Design review of a nanobody against a DUF1893 protein

The target is a DUF1893 domain-containing protein from Bacillota, and the sequence used here may cover just one domain of it.

Target sequence: MKDLELAKESLIQRDLTIAIAKEDKIIFTSTDKGIKPIYTAVLELKEDLRGASIADRVIGRAAAILCKYAGIRKLYTKLISDEAIKILENGSISFFYDESSPYIKNRDKTDMCPVEKLSQEVESPEELIQKISEFLDRMKQRA

Its binding site is a patch of β-strand flanked by helices and loops. The binder is a nanobody (VHH) of 112 residues.

Starting design: EVQLVESGGGLVQAGGSLRLSCVASGITSSTNQMAWYRQPPGNERDWVATIKGSRTSYADSVKGRFTVSRDNAKNTLYLQMNSLEPEDTATYYCWDFNNSIWGQGTLVTVSS

Modelled complex:
Amino acid sequence: MKDLELAKESLIQRDLTIAIAKEDKIIFTSTDKGIKPIYTAVLELKEDLRGASIADRVIGRAAAILCKYAGIRKLYTKLISDEAIKILENGSISFFYDESSPYIKNRDKTDMCPVEKLSQEVESPEELIQKISEFLDRMKQRA
Amino acid sequence: EVQLVESGGGLVQAGGSLRLSCVASGITSSTNQMAWYRQPPGNERDWVATIKGSRTSYADSVKGRFTVSRDNAKNTLYLQMNSLEPEDTATYYCWDFNNSIWGQGTLVTVSS
């Protein structure tokens, strides 16, 4: 539980979007929004995420699948979607949240988050990772 | 200061039942999110169940056999454990997420 407390405190005190802790150390942080931070952490840290604790401002279905795939053991979030709860509630990840919502909205709060929509079509973590890669590539081309 | 005290552990035969209690004292903030964990001998603490308001969540290994509940008037968290197996042998801890505190634990031994 010390790692989860460290991650949560870092998230709040440093105004981060994500903080990941393991073995009494912060091993990843970001202020970027959306799926990119957790996706990047999964690809770059790989086995170092096994048993880690994560604090994230918003957890949707895609992020929950990635957390299970990475072997995360403890999770805190300020906002969680009902679909993410369904992914997490009967597994091995202990999770805590401040508020829940039927789904995660886009940044304008006018529709469902694009990654939330995309994740509903996915049956496996490997397929999800590929679709997120394609999504992020499209976002780079628009910037 | 918030303190948690577990009780109800003991020796039980496989297939038996126990009910654990976790009494909270000194609460000055919401204890809306509480959890049970267990530490088998020689192993790390594993998540068992969480309760937030009326919502409960369970580890796969205990689903259908264990039930977490809370009596807010008594500031007490319960874990009803049915169909106990030797693999359920562990020290059981309650955890208050809001206050970031553990109880001292109560030992459950399930004999075959």

Residues are numbered sequentially along each chain, with no antibody numbering scheme. All structures are computer models, and every effect on binding is predicted from them rather than measured.

At the start, target F96 is surrounded by binder Q33, A35, T50, W95 and F97. From the binder's framework, Y37 and W47 rest along target S92 to S94, and W102 lies against target M1. CDR2 reaches the target helix bearing I85 and E89, while CDR3 meets target E5 and K8. Each design is compared with the baseline, meaning the best design up to that point.

Following M34->L in CDR1, the complex shows improved predicted binding. Neither the methionine nor the leucine keeps a steady contact with the target, so direct contacts do not explain the gain. The position lies between binder Q33 and A35, which both touch target F96, and leucine may help hold them in place. L34 is carried forward into the baseline.

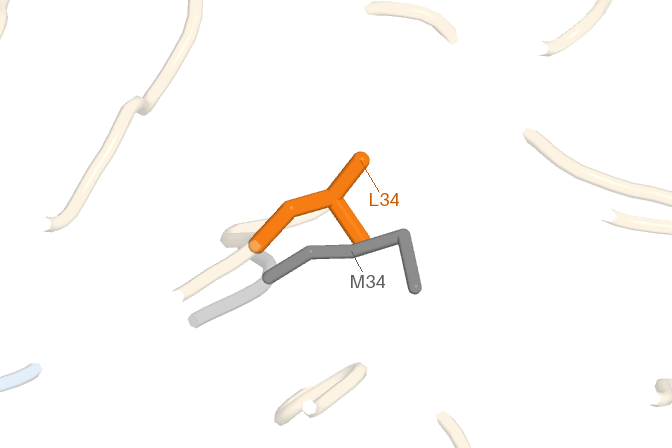
M34->L, with the old side chain in gray and the new one in orange; target residues, blue in close-ups, are too distant to appear here. Here and below, any dashes link polar atoms that lie close in one sampled model; the text follows the consensus of the predictions, so the two can differ.

The computed outcome of S57->T/F97->E is strongly negative for binding. In the baseline, S57 in CDR2 sits against target E89 and F95, and F97 in CDR3 nestles among target K8, Y76 and F96. The variant cannot be placed reliably on the target. A carboxylate is a plausible misfit beside aromatic rings, even with a lysine nearby, but this design cannot separate the two mutations. Neither is kept.

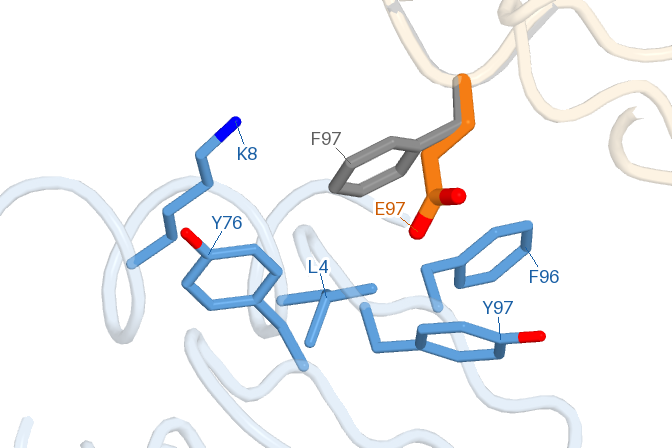
F97->E, with target L4, K8, Y76, F96 and Y97.

With F97->N alone, the variant is predicted to bind far more weakly than the baseline. The phenyl ring that lay against target K8, Y76 and F96 is gone, and no dependable binding geometry emerges. Asparagine is neutral, which suggests that trading the ring for a small polar group is damaging even without a charge. F97 stays.

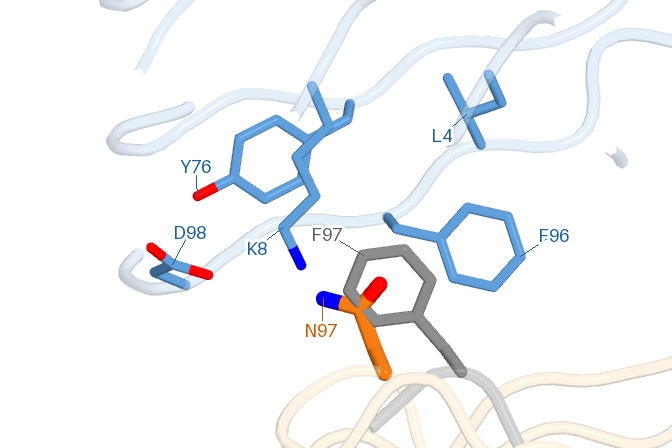
F97->N, with target L4, K8, Y76, F96 and D98.

In terms of modelled binding, R55->G in CDR2 is a large step backward. The baseline arginine forms a salt bridge with target D82, leans on target I85 and hydrogen bonds to target Y97. Glycine has no side chain for any of these roles and may also loosen the loop. The binder's placement becomes uncertain, and R55 is retained.

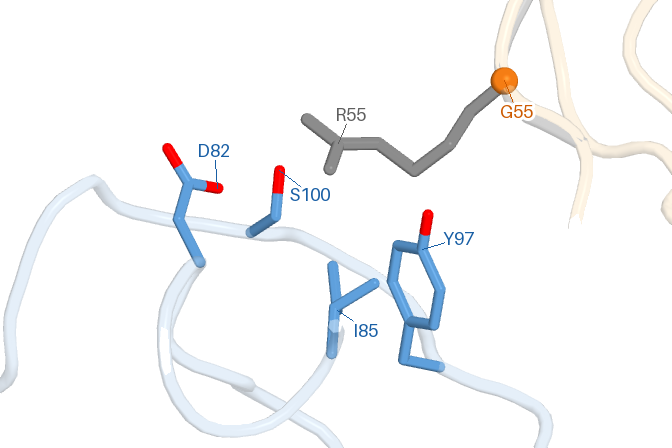
R55->G, with target D82, I85, Y97 and S100.

Q33->M/F97->M seems to hurt predicted binding severely. Q33 in CDR1 normally touches target F96 and hydrogen bonds to the backbone of target Y97, while binder F97 also meets target F96. Methionine offers a flexible nonpolar chain, but reproduces neither the amide nor the flat ring. Either loss could explain why the model finds no convincing fit, and both mutations are dropped.

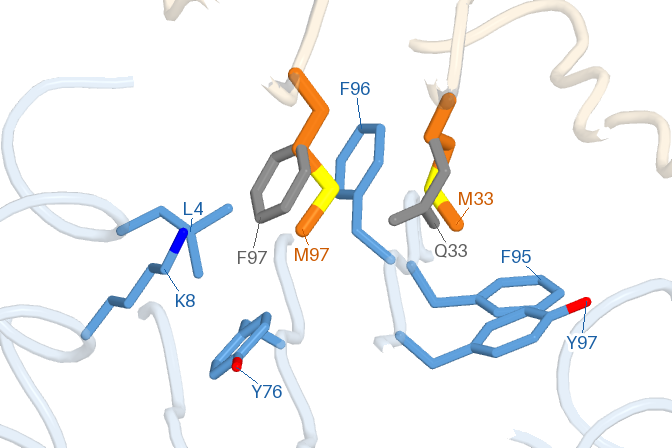
Q33->M/F97->M, with target K8, Y76, F95, F96 and Y97.

Q33->M/K52->T is expected to make the binder far inferior to the baseline. Binder F97 is intact this time, but the Q33 amide is again missing, and CDR2 loses the long lysine that lies against target Y97. A short, branched threonine may not reach that ring. The modelled complex is too uncertain to show new contacts, and neither mutation can be blamed alone. The baseline stands.

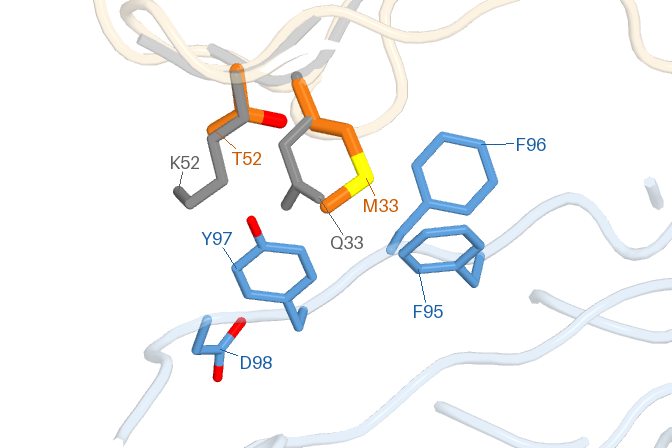
Q33->M/K52->T, with target F95, F96, Y97 and D98.

Following Q33->F, the complex shows greatly impaired predicted binding. A new ring could in principle stack with target F96, yet the variant has no well-defined position on the target. Phenylalanine may be too bulky here, and like methionine it cannot replace the hydrogen bond to the backbone of target Y97. That shared loss suggests the amide matters, and Q33 remains.

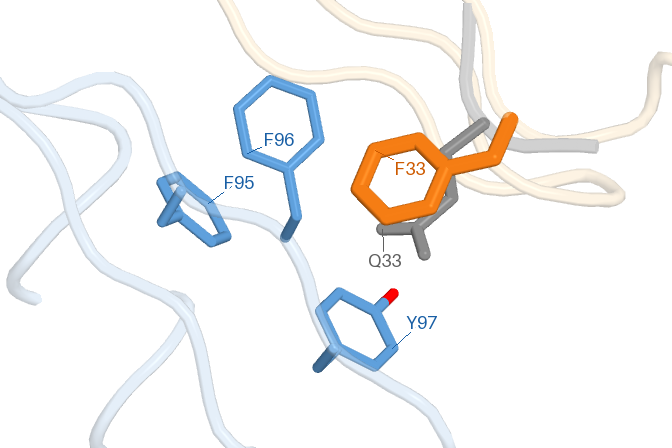
Q33->F, with target F95, F96 and Y97.

Computed against the baseline, F97->D/S100->T comes out strongly negative for binding. Both mutations are in CDR3, where F97 contacts target K8, Y76 and F96, and S100 hydrogen bonds to target E5. No trustworthy interface results, and the pair is discarded. Threonine keeps a hydroxyl whereas aspartate removes the ring, so the earlier F97->N result makes position 97 the likelier cause. The effect of the threonine itself is unknown.

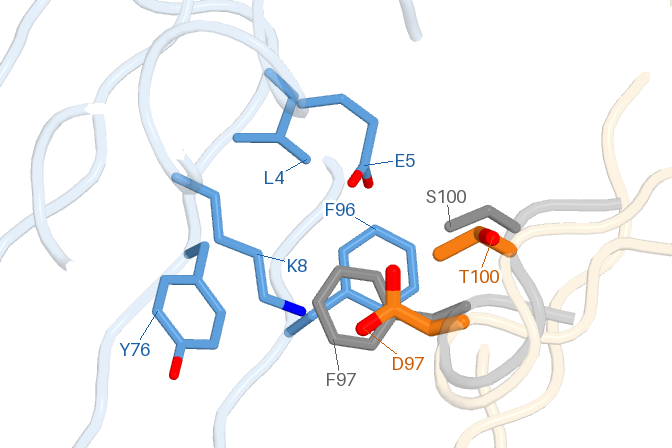
F97->D/S100->T, with target L4, E5, K8, Y76 and F96.

The W95->G variant is predicted to bind much more weakly than the baseline. This CDR3 tryptophan spans target M1 and F96, and without it the binder's orientation is unresolved. Removing the indole probably leaves a cavity in the nonpolar center of the interface, and glycine may weaken the local fold as well. W95 is kept.

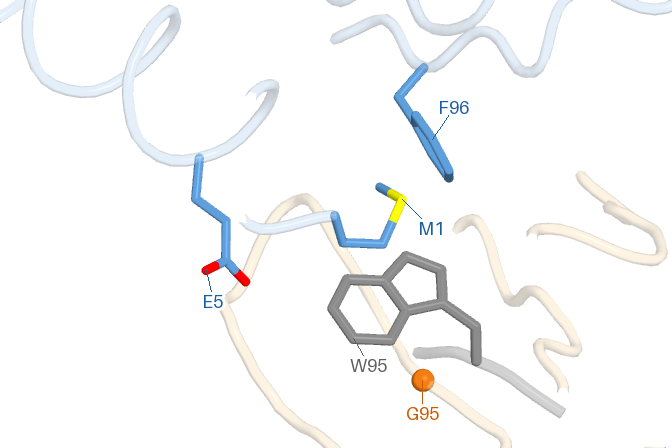
W95->G, with target M1, E5 and F96.

For predicted binding, R55->Q is a major setback relative to the baseline. Glutamine can still form hydrogen bonds, but it is shorter than arginine and cannot make the salt bridge to target D82. Whether it reaches target I85 or Y97 is unclear, because the variant does not dock convincingly. Polarity alone appears insufficient here, and the arginine stays.

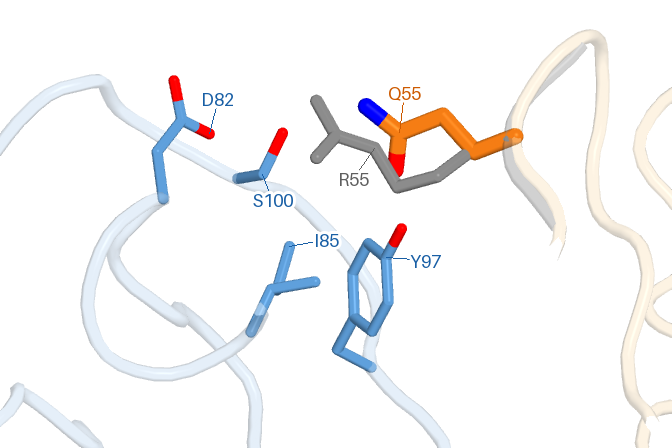
R55->Q, with target D82, I85, Y97 and S100.

K52->R/A59->V, both in CDR2, seems to do great harm to modelled binding. In the baseline, K52 rests on target Y97 and A59 only grazes target G91. The mutations look conservative, keeping a positive charge at one position and a nonpolar group at the other, yet they leave no reliable arrangement of the complex. Either larger side chain might fit poorly, but the contacts do not settle the cause. Neither is adopted.

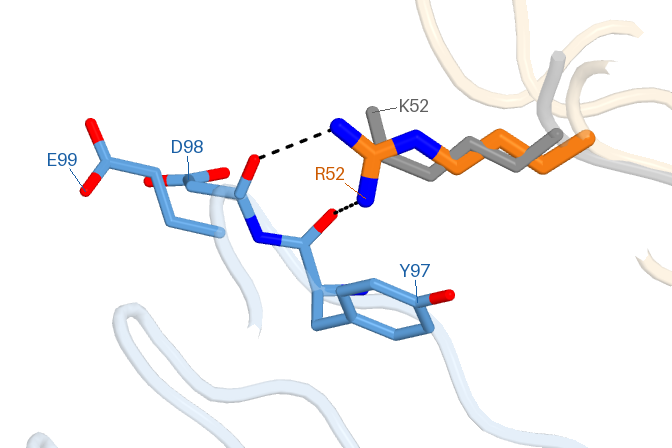
K52->R, with target Y97, D98 and E99.

A59->H is expected to make the binder superior to the baseline. Where alanine hardly reaches target G91, histidine settles against target S92 in the same loop. Its longer, polar side chain plausibly suits this serine-bearing surface and extends the contact area. H59 joins L34 in the baseline.

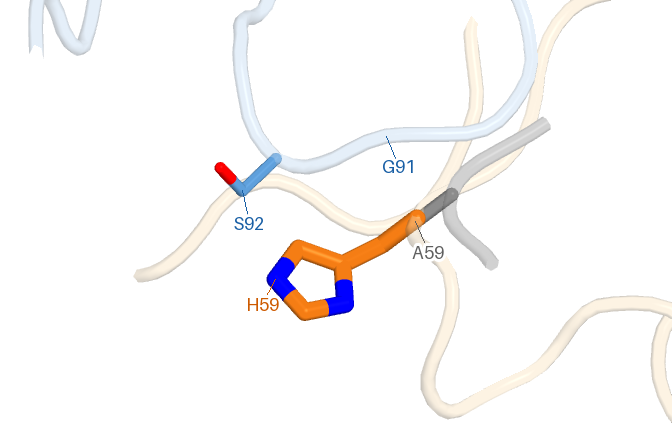
A59->H, with target G91 and S92.

Following Y58->H in CDR2, predicted binding is essentially unchanged. The tyrosine's link to target E89 is a hydrogen bond between backbones, while histidine only brushes target E89 and G91. That bond is no longer evident, with no clear penalty, and the tyrosine ring itself probably contributes little. With nothing gained, the baseline keeps Y58.

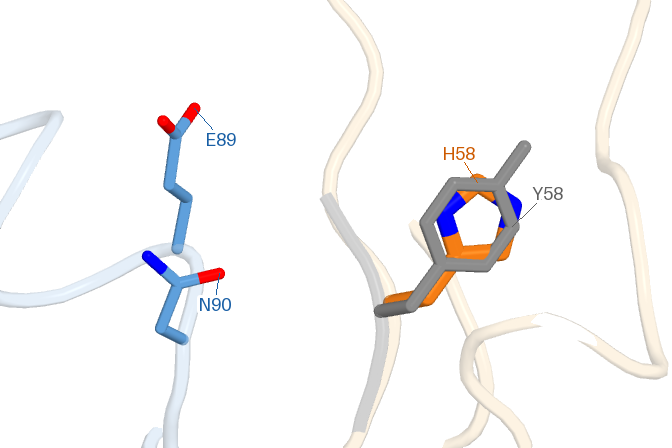
Y58->H, with target E89 and N90.

The computed outcome of R55->I is negative for binding. In the present baseline, the arginine pairs with target D82 and lies against target I85. Isoleucine might seem a natural partner for I85, but it only skims that residue and target Y97, and the salt bridge is lost. Together with glycine and glutamine, it points to a need for reach and positive charge. R55 is retained.

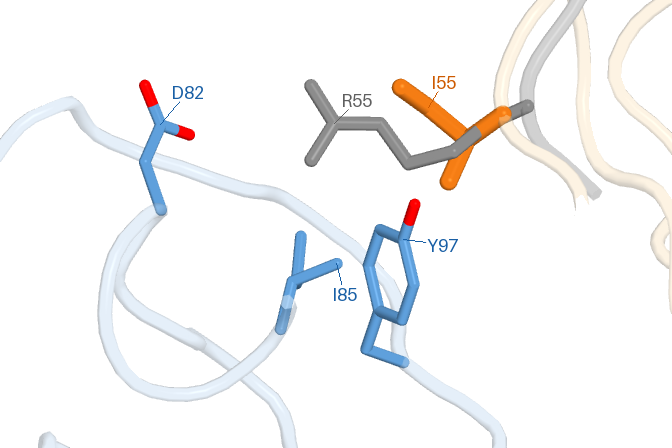
R55->I, with target D82, I85 and Y97.

The K52->Y/S57->A variant is predicted to bind more tightly than the baseline. In CDR2, Y52 preserves the lysine's contact with target Y97, adds one with target F95 and hydrogen bonds to the F95 backbone. A57 touches target E89 and F95 just as serine did, so the serine hydroxyl appears dispensable. The new contacts suggest that a ring with a polar tip suits this aromatic strand, although neither mutation is tested alone and the gain belongs to the pair. Both are carried forward.

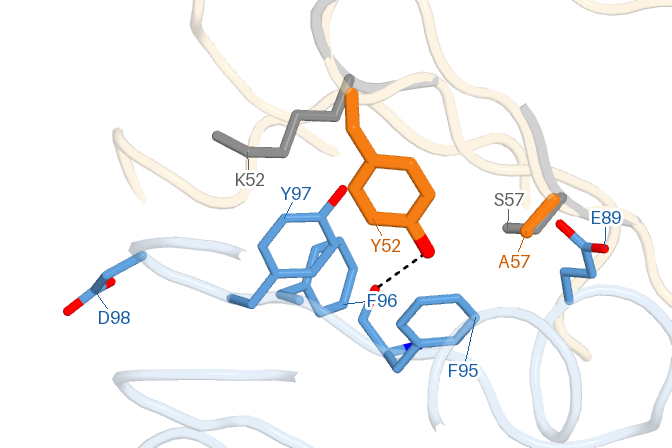
K52->Y/S57->A, with target E89, F95, F96, Y97 and D98.

The best design overall is M34->L/K52->Y/S57->A/A59->H. Its predicted binding is far better than that of the starting design, and its interface is modelled with confidence.

Final design: EVQLVESGGGLVQAGGSLRLSCVASGITSSTNQLAWYRQPPGNERDWVATIYGSRTAYHDSVKGRFTVSRDNAKNTLYLQMNSLEPEDTATYYCWDFNNSIWGQGTLVTVSS

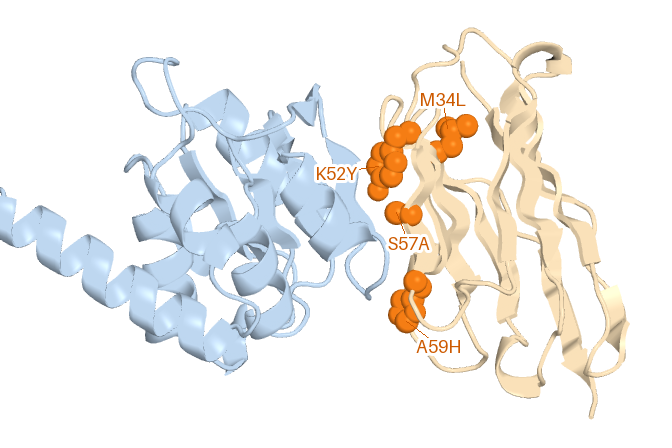
The whole final complex, with the target in pale blue, the binder in pale orange and the side chains that differ from the start as orange spheres.

The predictions favor a binder that encloses target F96 with large aromatic side chains at binder positions 95 and 97, plus a glutamine at 33 to hydrogen bond with the target backbone. They also favor arginine at 55, reaching target D82 and I85. Binder Y37, W47 and W102 supply further aromatic contacts, though their tolerance for mutation is untested. Around this core, the preferred binder residues are leucine at 34, histidine at 59 against target S92, and tyrosine at 52 together with alanine at 57 beside target F95. Position 58 accepts either tyrosine or histidine.

On the same predictions, the binder mutations to avoid are small polar or acidic residues at 97, glycine at 95, a nonpolar replacement for the amide at 33, and shorter, uncharged side chains at 55. Methionine at 97 and threonine or arginine at 52 also merit caution, although each appears only alongside another mutation.